# Nanobody variants against a G-D-S-L family lipolytic protein from Bacteroidota

Target sequence: MKYNRLIAFILFLAFHFPVLAQENEHHFANAIREFREIDKTNPPKPGSVLFIGSSSFTIWTDLEKYFPDIDIINRAFGGSTLSDQIYFAGDVVFPYLPRQIVIYCGENDLAFDDQLTTDEVFERFLTLYKIIRSELPDVSVLYVSMKPSPDRWHLAERFYEANRRIQRFIDEEQSLIYIDIWDSMLDSNGNPDPSLFLEDMLHMNEKGYDIWKKALEDKLIK

Starting nanobody (VHH), numbered sequentially along its chain: QVQLQESGGGLVQPGGSLRLSCAASGSIFDIQSMGWYRQAPGKQREQVATITYGGITNYADSVKGRFTISRDNAKNTVYLQMNSLKPEDTAVYYCNAKAFTGFYDMEESWGQGTQVTVSS

Predicted complex (target, then binder):
């Protein structure tokens, strides 16, 4: 019996199984299953405009009413980070074959980890963008800047710095557009305008979404 | 899902104090807002106090200056310090949490309630 072939077979199996098991236990797996069930009962139109990211898109439940002449797919899931978007890109991006992707994500990365640097948030964004570009070479991509909010104003310096870092990269890319909503969400004193937010002072009301509509409407592909 | 466990209710004299606690467990990384509501017999449930993750508070007019809500984000626990209690504060007090579960609007979770009785 050849001892070396048995050892190689065991090592090969060991390297494959732990990775697969770890990926199947993600805490957002339920959100992904819900998207699959929606896709089964209401198959999305290929070549639509796809919104991905975190809670600001998740709770924009009437998004299609803001852009009634555009075929929109919303696959954002609340509480998610750029790392989650990277992990789930194969589930929430590529199956839809979008002509355009609109991204709002990065706020939670900084909010959930006070040790995360703005350069590390940028590297997460860049990783997500490169994965998207590798799989969808011609797709249009919009990145919506992280917003100022009263509840997270103590993070404002980190949000602003991360926004500028991402913007500098985007300004050098042709198929990538930076959507800046920061200044339009401030009051006349330079603070977050609380009239744009729900009671939690983090998530937007209709007035907040009207600002985002105005910022996006000329950039979405019909 | 978020599970909420309240404690600290009981019987107290008018003018007395109680401190309610509510610990959250389960999918707690998404909790943005926590709060206390109350329901007296024959009345609708009413908001008493809320607190955001960032510490922004809101109080019902009937409790301003007497009740203080606070939150320990590391323990995912919300507290209600109730001072200068009055008979009209007698109610079942419910903990509430609002969290994202990834798919739709924020989901609300409710505790089982804890009785506060202020008897003369």
């Amino acid at each position: 019996m050849k001892y070396n072939r048995l050892i190689a077979f065991i090592l090969f199996l060991a390297f494959h199984f732990p990775v697969l098991a770890q990926e199947n236990e993600h805490h957002f797996a339920n959100a992904i299953r819900e998207f699959r069930e929606i896709d089964k009962t209401n198959p999305p139109k290929p070549g639509s405009v796809l919104f991905i990211g975190s809670s600001s898109f998740t709770i924009w439940t009437d998004l299609e009413k803001y852009f009634p002449d555009i075929d929109i797919i919303n696959r954002a899931f609340g509480g998610s980070t750029l790392s989650d978007q990277i992990y789930f890109a194969g589930d929430v991006v590529f199956p839809y074959l979008p002509r355009q992707i609109v991204i709002y994500c990065g706020e939670n990365d900084l909010a959930f980890d006070d040790q995360l640097t703005t350069d590390e948030v940028f590297e997460r964004f860049l990783t997500l963008y490169k994965i998207i570009r590798s799989e969808l070479p011609d797709v249009s991509v919009l990145y919506v800047s992280m917003k100022p909010s009263p509840d997270r104003w103590h993070l404002a310096e980190r949000f602003y710095e991360a926004n500028r870092r991402i913007q500098r990269f985007i300004d050098e890319e042709q198929s990538l557009i930076y959507i800046d909503i920061w200044d339009s969400m401030l009051d006349s004193n330079g603070n977050p305008d609380p009239s744009l937010f729900l009671e939690d002072m983090l998530h937007m009301n209709e007035k907040g979404y009207d600002i985002w509509k105005k910022a996006l409407e000329d950039k979405l592909i019909k | 899902q978020v599970q909420l466990q309240e404690s600290g209710g009981g019987l107290v004299q008018p003018g007395g104090s109680l401190r309610l606690s509510c610990a959250a467990s389960g999918s707690i990384f998404d909790i943005q807002s926590m709060g206390w509501y109350r329901q007296a017999p024959g009345k609708q449930r009413e908001q008493v106090a809320t607190i955001t993750y960032g510490g922004i508070t809101n109080y019902a007019d009937s409790v301003k200056g007497r009740f203080t809500i606070s939150r320990d984000n590391a323990k995912n626990t919300v507290y209600l310090q109730m001072n200068s209690l009055k008979p009209e504060d007698t109610a079942v007090y419910y903990c509430n949490a609002k969290a994202f579960t990834g798919f739709y609007d924020m989901e609300e979770s409710w505790g089982q309630g804890t009785q506060v009785t202020v008897s003369s």

All structures and binding changes described here were predicted by computation rather than measured.

## Trial 1: T52S+Y53H

The predicted effect of T52S+Y53H was to reduce target engagement relative to the starting design. In the binder's CDR2, Thr52 lost a methyl group and Tyr53 became a smaller histidine. Neither design could be placed reliably on the target, so contacts could not explain the difference. The start remained the running best.

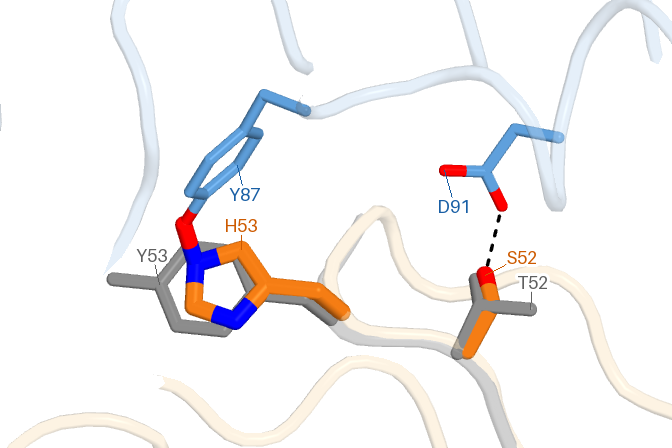
T52S+Y53H near target Tyr87 and Asp91, with the old binder laid onto the new pose (old side chains gray, new ones orange, target residues blue). Here and below, any dashes link polar atoms that lie close in one sampled model; the description keeps to bonds found in a majority of the models.

## Trial 2: S33L+F103R

With S33L+F103R, modelled engagement of the target intensified greatly. The binder now adopted a well-defined pose, with Leu33 in CDR1 resting against target Glu199 and Arg103 in CDR3 lying along Glu34 and Phe35 of a target helix.

Arginine offers both a long stem for packing and a charge suited to a neighboring glutamate, which may have outweighed repulsion from nearby target Arg75. The gain could not be divided between the two mutations, and both were carried forward.

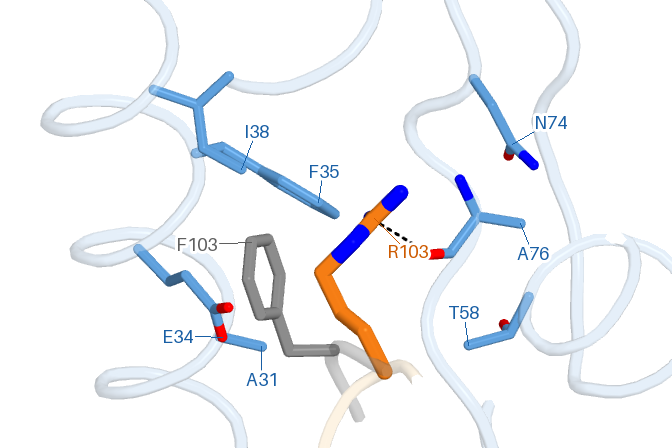
F103R among target Ala31, Glu34, Phe35 and Ile38.

## Trial 3: L33K+G54R

Given L33K+G54R, the nanobody was expected to bind far worse than the running best. Binder Leu33 had lain against target Glu199, and the backbone of binder Gly54 had hydrogen-bonded to target Asp151. Although both replacements offered positive charge to acidic partners, no reliable pose remained. The long side chains may not have fitted, and the pair was dropped.

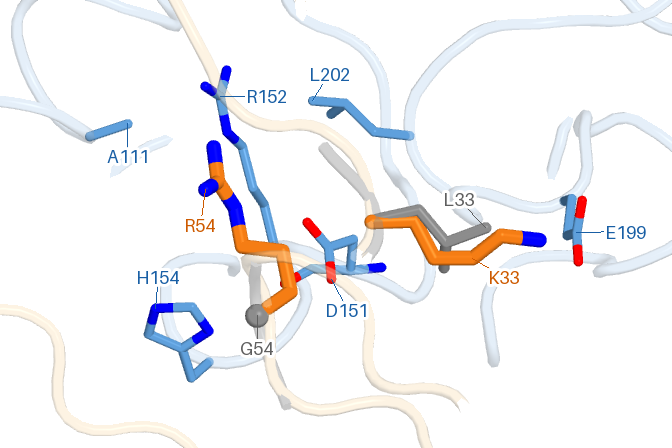
L33K+G54R laid onto the earlier pose, near target Asp151, Arg152 and Glu199.

## Trial 4: Q32Y

Taken on its own, Q32Y appeared to disfavor predicted binding. Gln32 in the binder's CDR1 had touched target Asp200 and His203, and tyrosine kept both contacts while adding Leu202. Elsewhere, binder Tyr104 gained contact with target Thr58, but binder Arg103 lost its packing against target Glu34. That loss may have outweighed the additions, and Gln32 was retained.

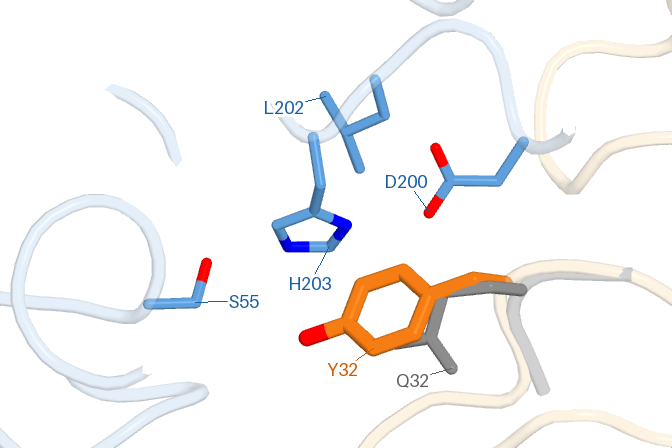
Q32Y beside target Ser55, Asp200, Leu202 and His203.

## Trial 5: L33Y+I56N

The computed effect of L33Y+I56N was a large reduction in engagement relative to the running best. Ile56 in the binder's CDR2 had covered target Pro150 and Met201, a nonpolar patch that a polar asparagine would probably suit less well. Tyrosine also added bulk where Leu33 had met target Glu199. Either change could have cost the variant its defined pose, and neither was kept.

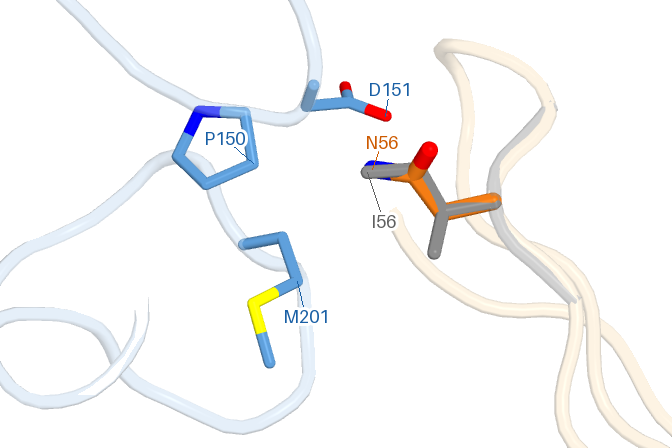
I56N laid onto the earlier pose, beside target Pro150, Asp151 and Met201.

## Trial 6: T50Y+G102N

Predicted engagement by the T50Y+G102N variant waned sharply. Binder Thr50 had only grazed target Glu199, as binder Gly102 had target Thr58. With both residues enlarged, the binder could no longer be placed with confidence. Light contact may not have meant spare room, and the running best stood.

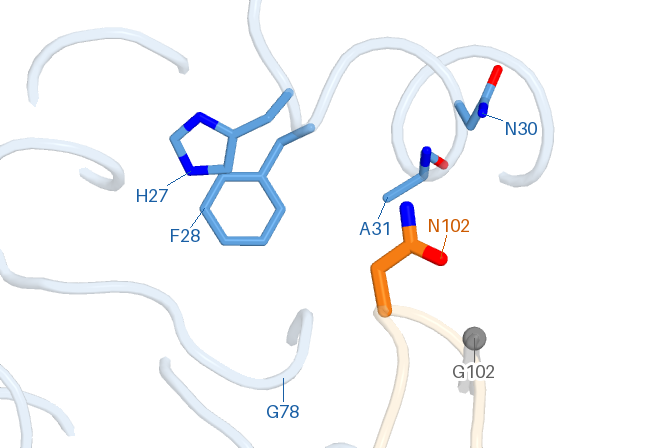
G102N near target His27, Phe28, Ala31 and Gly78.

## Trial 7: G102A

Given G102A, the nanobody was expected to bind far better. The contacts did not explain this: binder Ala102 had no consistent partner in place of glycine's faint touch on target Thr58, and binder Phe29 lost contact with target His27. Alanine restricts the backbone while adding less bulk than asparagine, so it may have steadied CDR3. The mutation joined the running best.

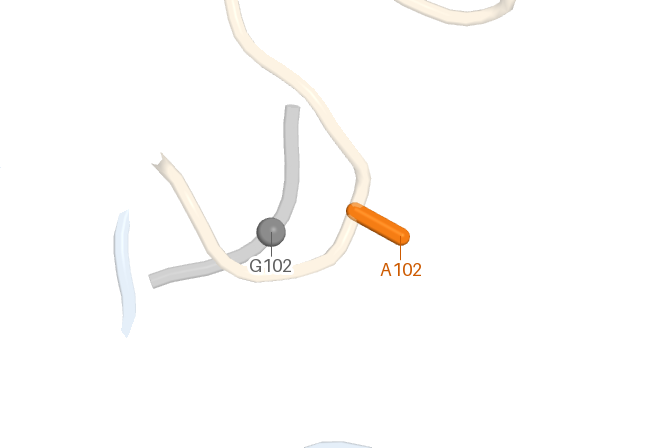
G102A with the old binder laid onto the new pose and no target residue close enough to draw.

## Trial 8: Y53H+G54Y

Taken as a pair, Y53H+G54Y appeared to disfavor modelled binding strongly. Binder Tyr53 had merely brushed target Asp151, whereas Gly54 had held it through a backbone hydrogen bond. The variant had no dependable pose and was set aside. Glycine can adopt turn geometries that strain other residues, which might explain why both tyrosine and arginine fared poorly here, although neither was tried alone.

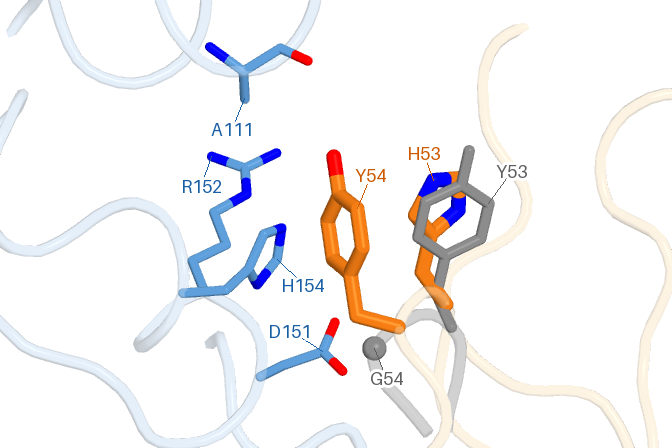
Y53H+G54Y near target Ala111, Asp151, Arg152 and His154.

## Trial 9: D30G+Y104G

The predicted effect of D30G+Y104G was improved engagement relative to the running best. Binder Asp30 had made marginal contact with target Phe112, and Gly30 had no steady partner. Binder Tyr104 had leaned on target Thr58, whereas Gly104 only skimmed Thr58 and Ile59. Meanwhile, binder Phe29 regained contact with target His27.

Removing the two side chains may have let neighboring residues settle more favorably, though their separate contributions were unknown. Both mutations were carried forward.

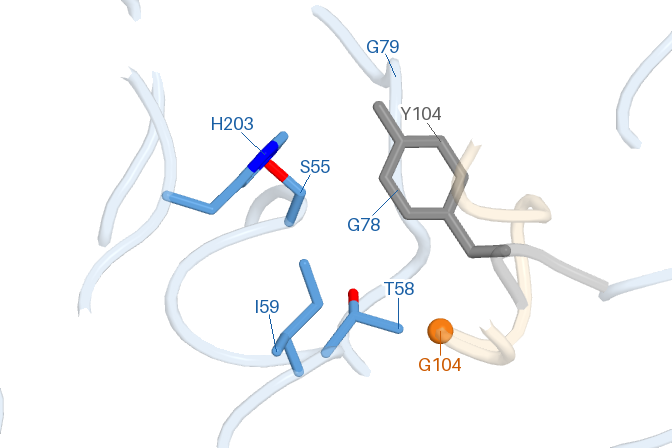
Y104G among target Thr58, Ile59, Gly78 and His203.

## Trial 10: L33K

Computed engagement by the L33K variant fell steeply. Binder Leu33 had rested on target Glu199, and lysine alone was enough to leave the pose uncertain. A glutamate has methylene groups as well as a charge, and leucine may have suited that nonpolar portion. Binder Lys98 also formed a salt bridge with Glu199 in the running best, so a second cation may have been unwelcome. Leu33 stayed.

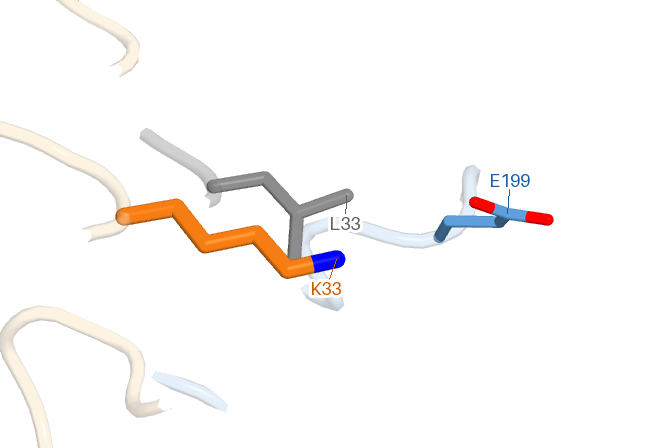
L33K beside target Glu199.

## Trial 11: I56S+R103F

Given I56S+R103F, the nanobody was expected to bind much worse. Binder Ser56 lost isoleucine's contacts with target Pro150 and Met201. Binder Phe103 still lay against target Ala31, Glu34 and Phe35, but could not form the salt bridge that Arg103 by then made with Glu34. The loss of nonpolar packing, of the ion pair or of both probably caused the decline, and neither mutation was kept.

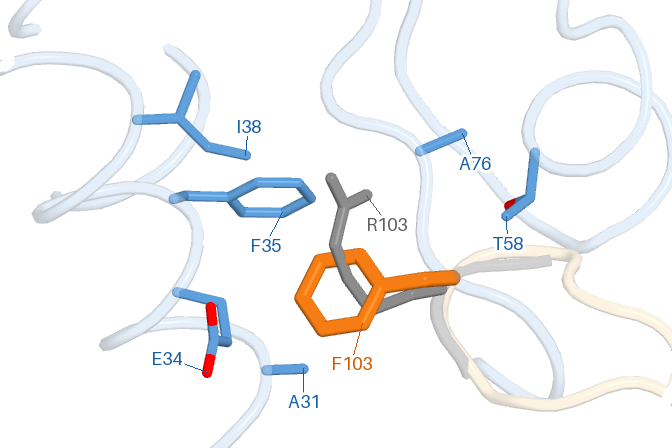
R103F among target Ala31, Glu34, Phe35 and Ile38.

## Trial 12: T52M+G54R

Taken together, T52M+G54R appeared to disfavor predicted binding heavily. Binder Thr52 had hydrogen-bonded to target Asp151 while nestling against Asp200 and Met201, and binder Gly54 had supplied another hydrogen bond to Asp151. Methionine lacks a hydroxyl, and arginine may have distorted the turn. No reliable pose emerged, and the running best was unchanged.

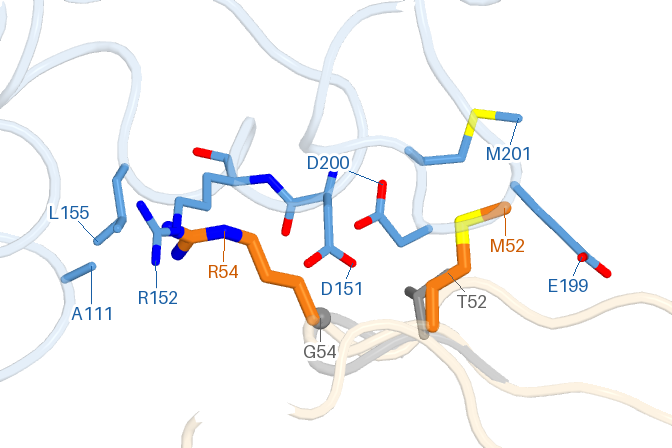
T52M+G54R laid onto the earlier pose, near target Asp151, Arg152, Asp200 and Met201.

## Trial 13: T52R+Y53N

The modelled effect of T52R+Y53N was greatly reduced engagement. Binder Thr52 had sat against target Asp151, Asp200 and Met201, with Tyr53 lightly touching Asp151, but the variant had no well-defined placement. Arginine's charge matched these acidic surroundings, so its size or shape was a likelier difficulty, though Y53N may have contributed. The pair was dropped.

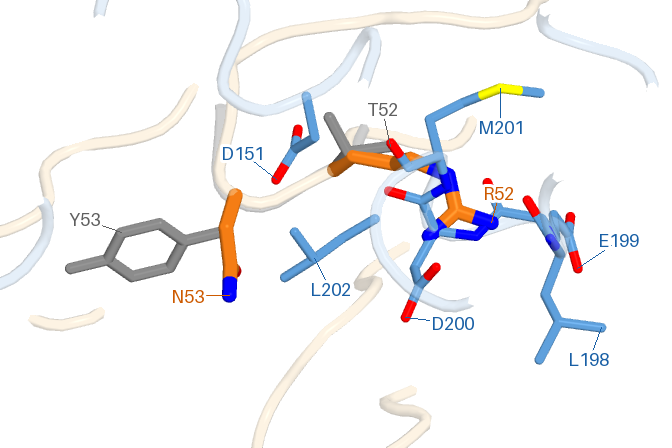
T52R+Y53N laid onto the earlier pose, near target Asp151, Glu199, Asp200 and Met201.

## Trial 14: T52Y

Predicted engagement by the T52Y variant weakened greatly. This mutation alone left the binder without a dependable pose. Tyrosine carries a hydroxyl, but at the end of a large ring that probably could not reproduce threonine's hydrogen bond to target Asp151 and close fit against Asp200 and Met201. Thr52 was retained.

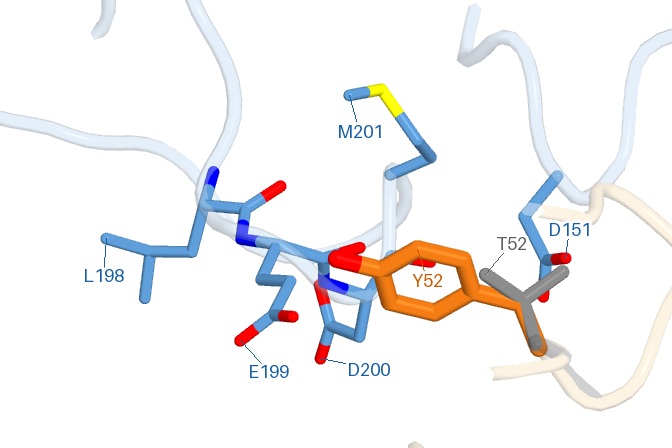
T52Y laid onto the earlier pose, beside target Asp151, Asp200 and Met201.

## The overall best design

The best design came from trial 9 and carried D30G+S33L+G102A+F103R+Y104G. It was predicted to bind far better than the start, through a confidently modelled interface.

Final sequence: QVQLQESGGGLVQPGGSLRLSCAASGSIFGIQLMGWYRQAPGKQREQVATITYGGITNYADSVKGRFTISRDNAKNTVYLQMNSLKPEDTAVYYCNAKAFTARGDMEESWGQGTQVTVSS

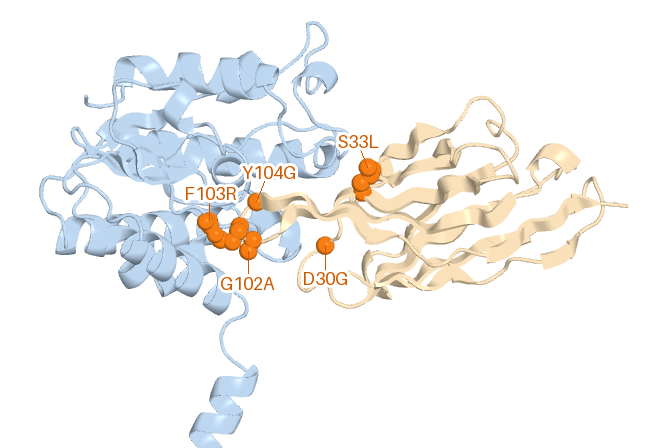
The whole final complex, with the target pale blue, the binder pale orange and side chains that differ from the start as orange spheres.

## What this target wants from a binder

At the target's loops, the predictions favored close fit over added positive charge. Binder Thr52 and Gly54 hydrogen-bonded to target Asp151, aliphatic Ile56 covered target Pro150 and Met201, and Gln32 met target Asp200 and His203. Target Glu199 received packing from binder Leu33 and a salt bridge from binder Lys98. The binder's aromatic Phe100, which like Lys98 was never varied, lay against target Ile59, Leu198 and His203.

Along the target helix, the favored design used Arg103 to pack against target Ala31, Glu34 and Phe35 and to pair with Glu34. The binder's nonpolar Ile28 and Phe29 met target His27, with Phe29 also reaching target Phe28. In the final model, the small binder Ala102 touched Phe28 too and shared a backbone hydrogen bond with target Gly78. Glycines at binder positions 30 and 104 were favored as a pair.

The predictions argued most directly against lysine at binder position 33 and tyrosine at 32 or 52. On the weaker evidence of paired mutations, they also discouraged other replacements of Thr52, bulky residues at 54 and polar residues at 56.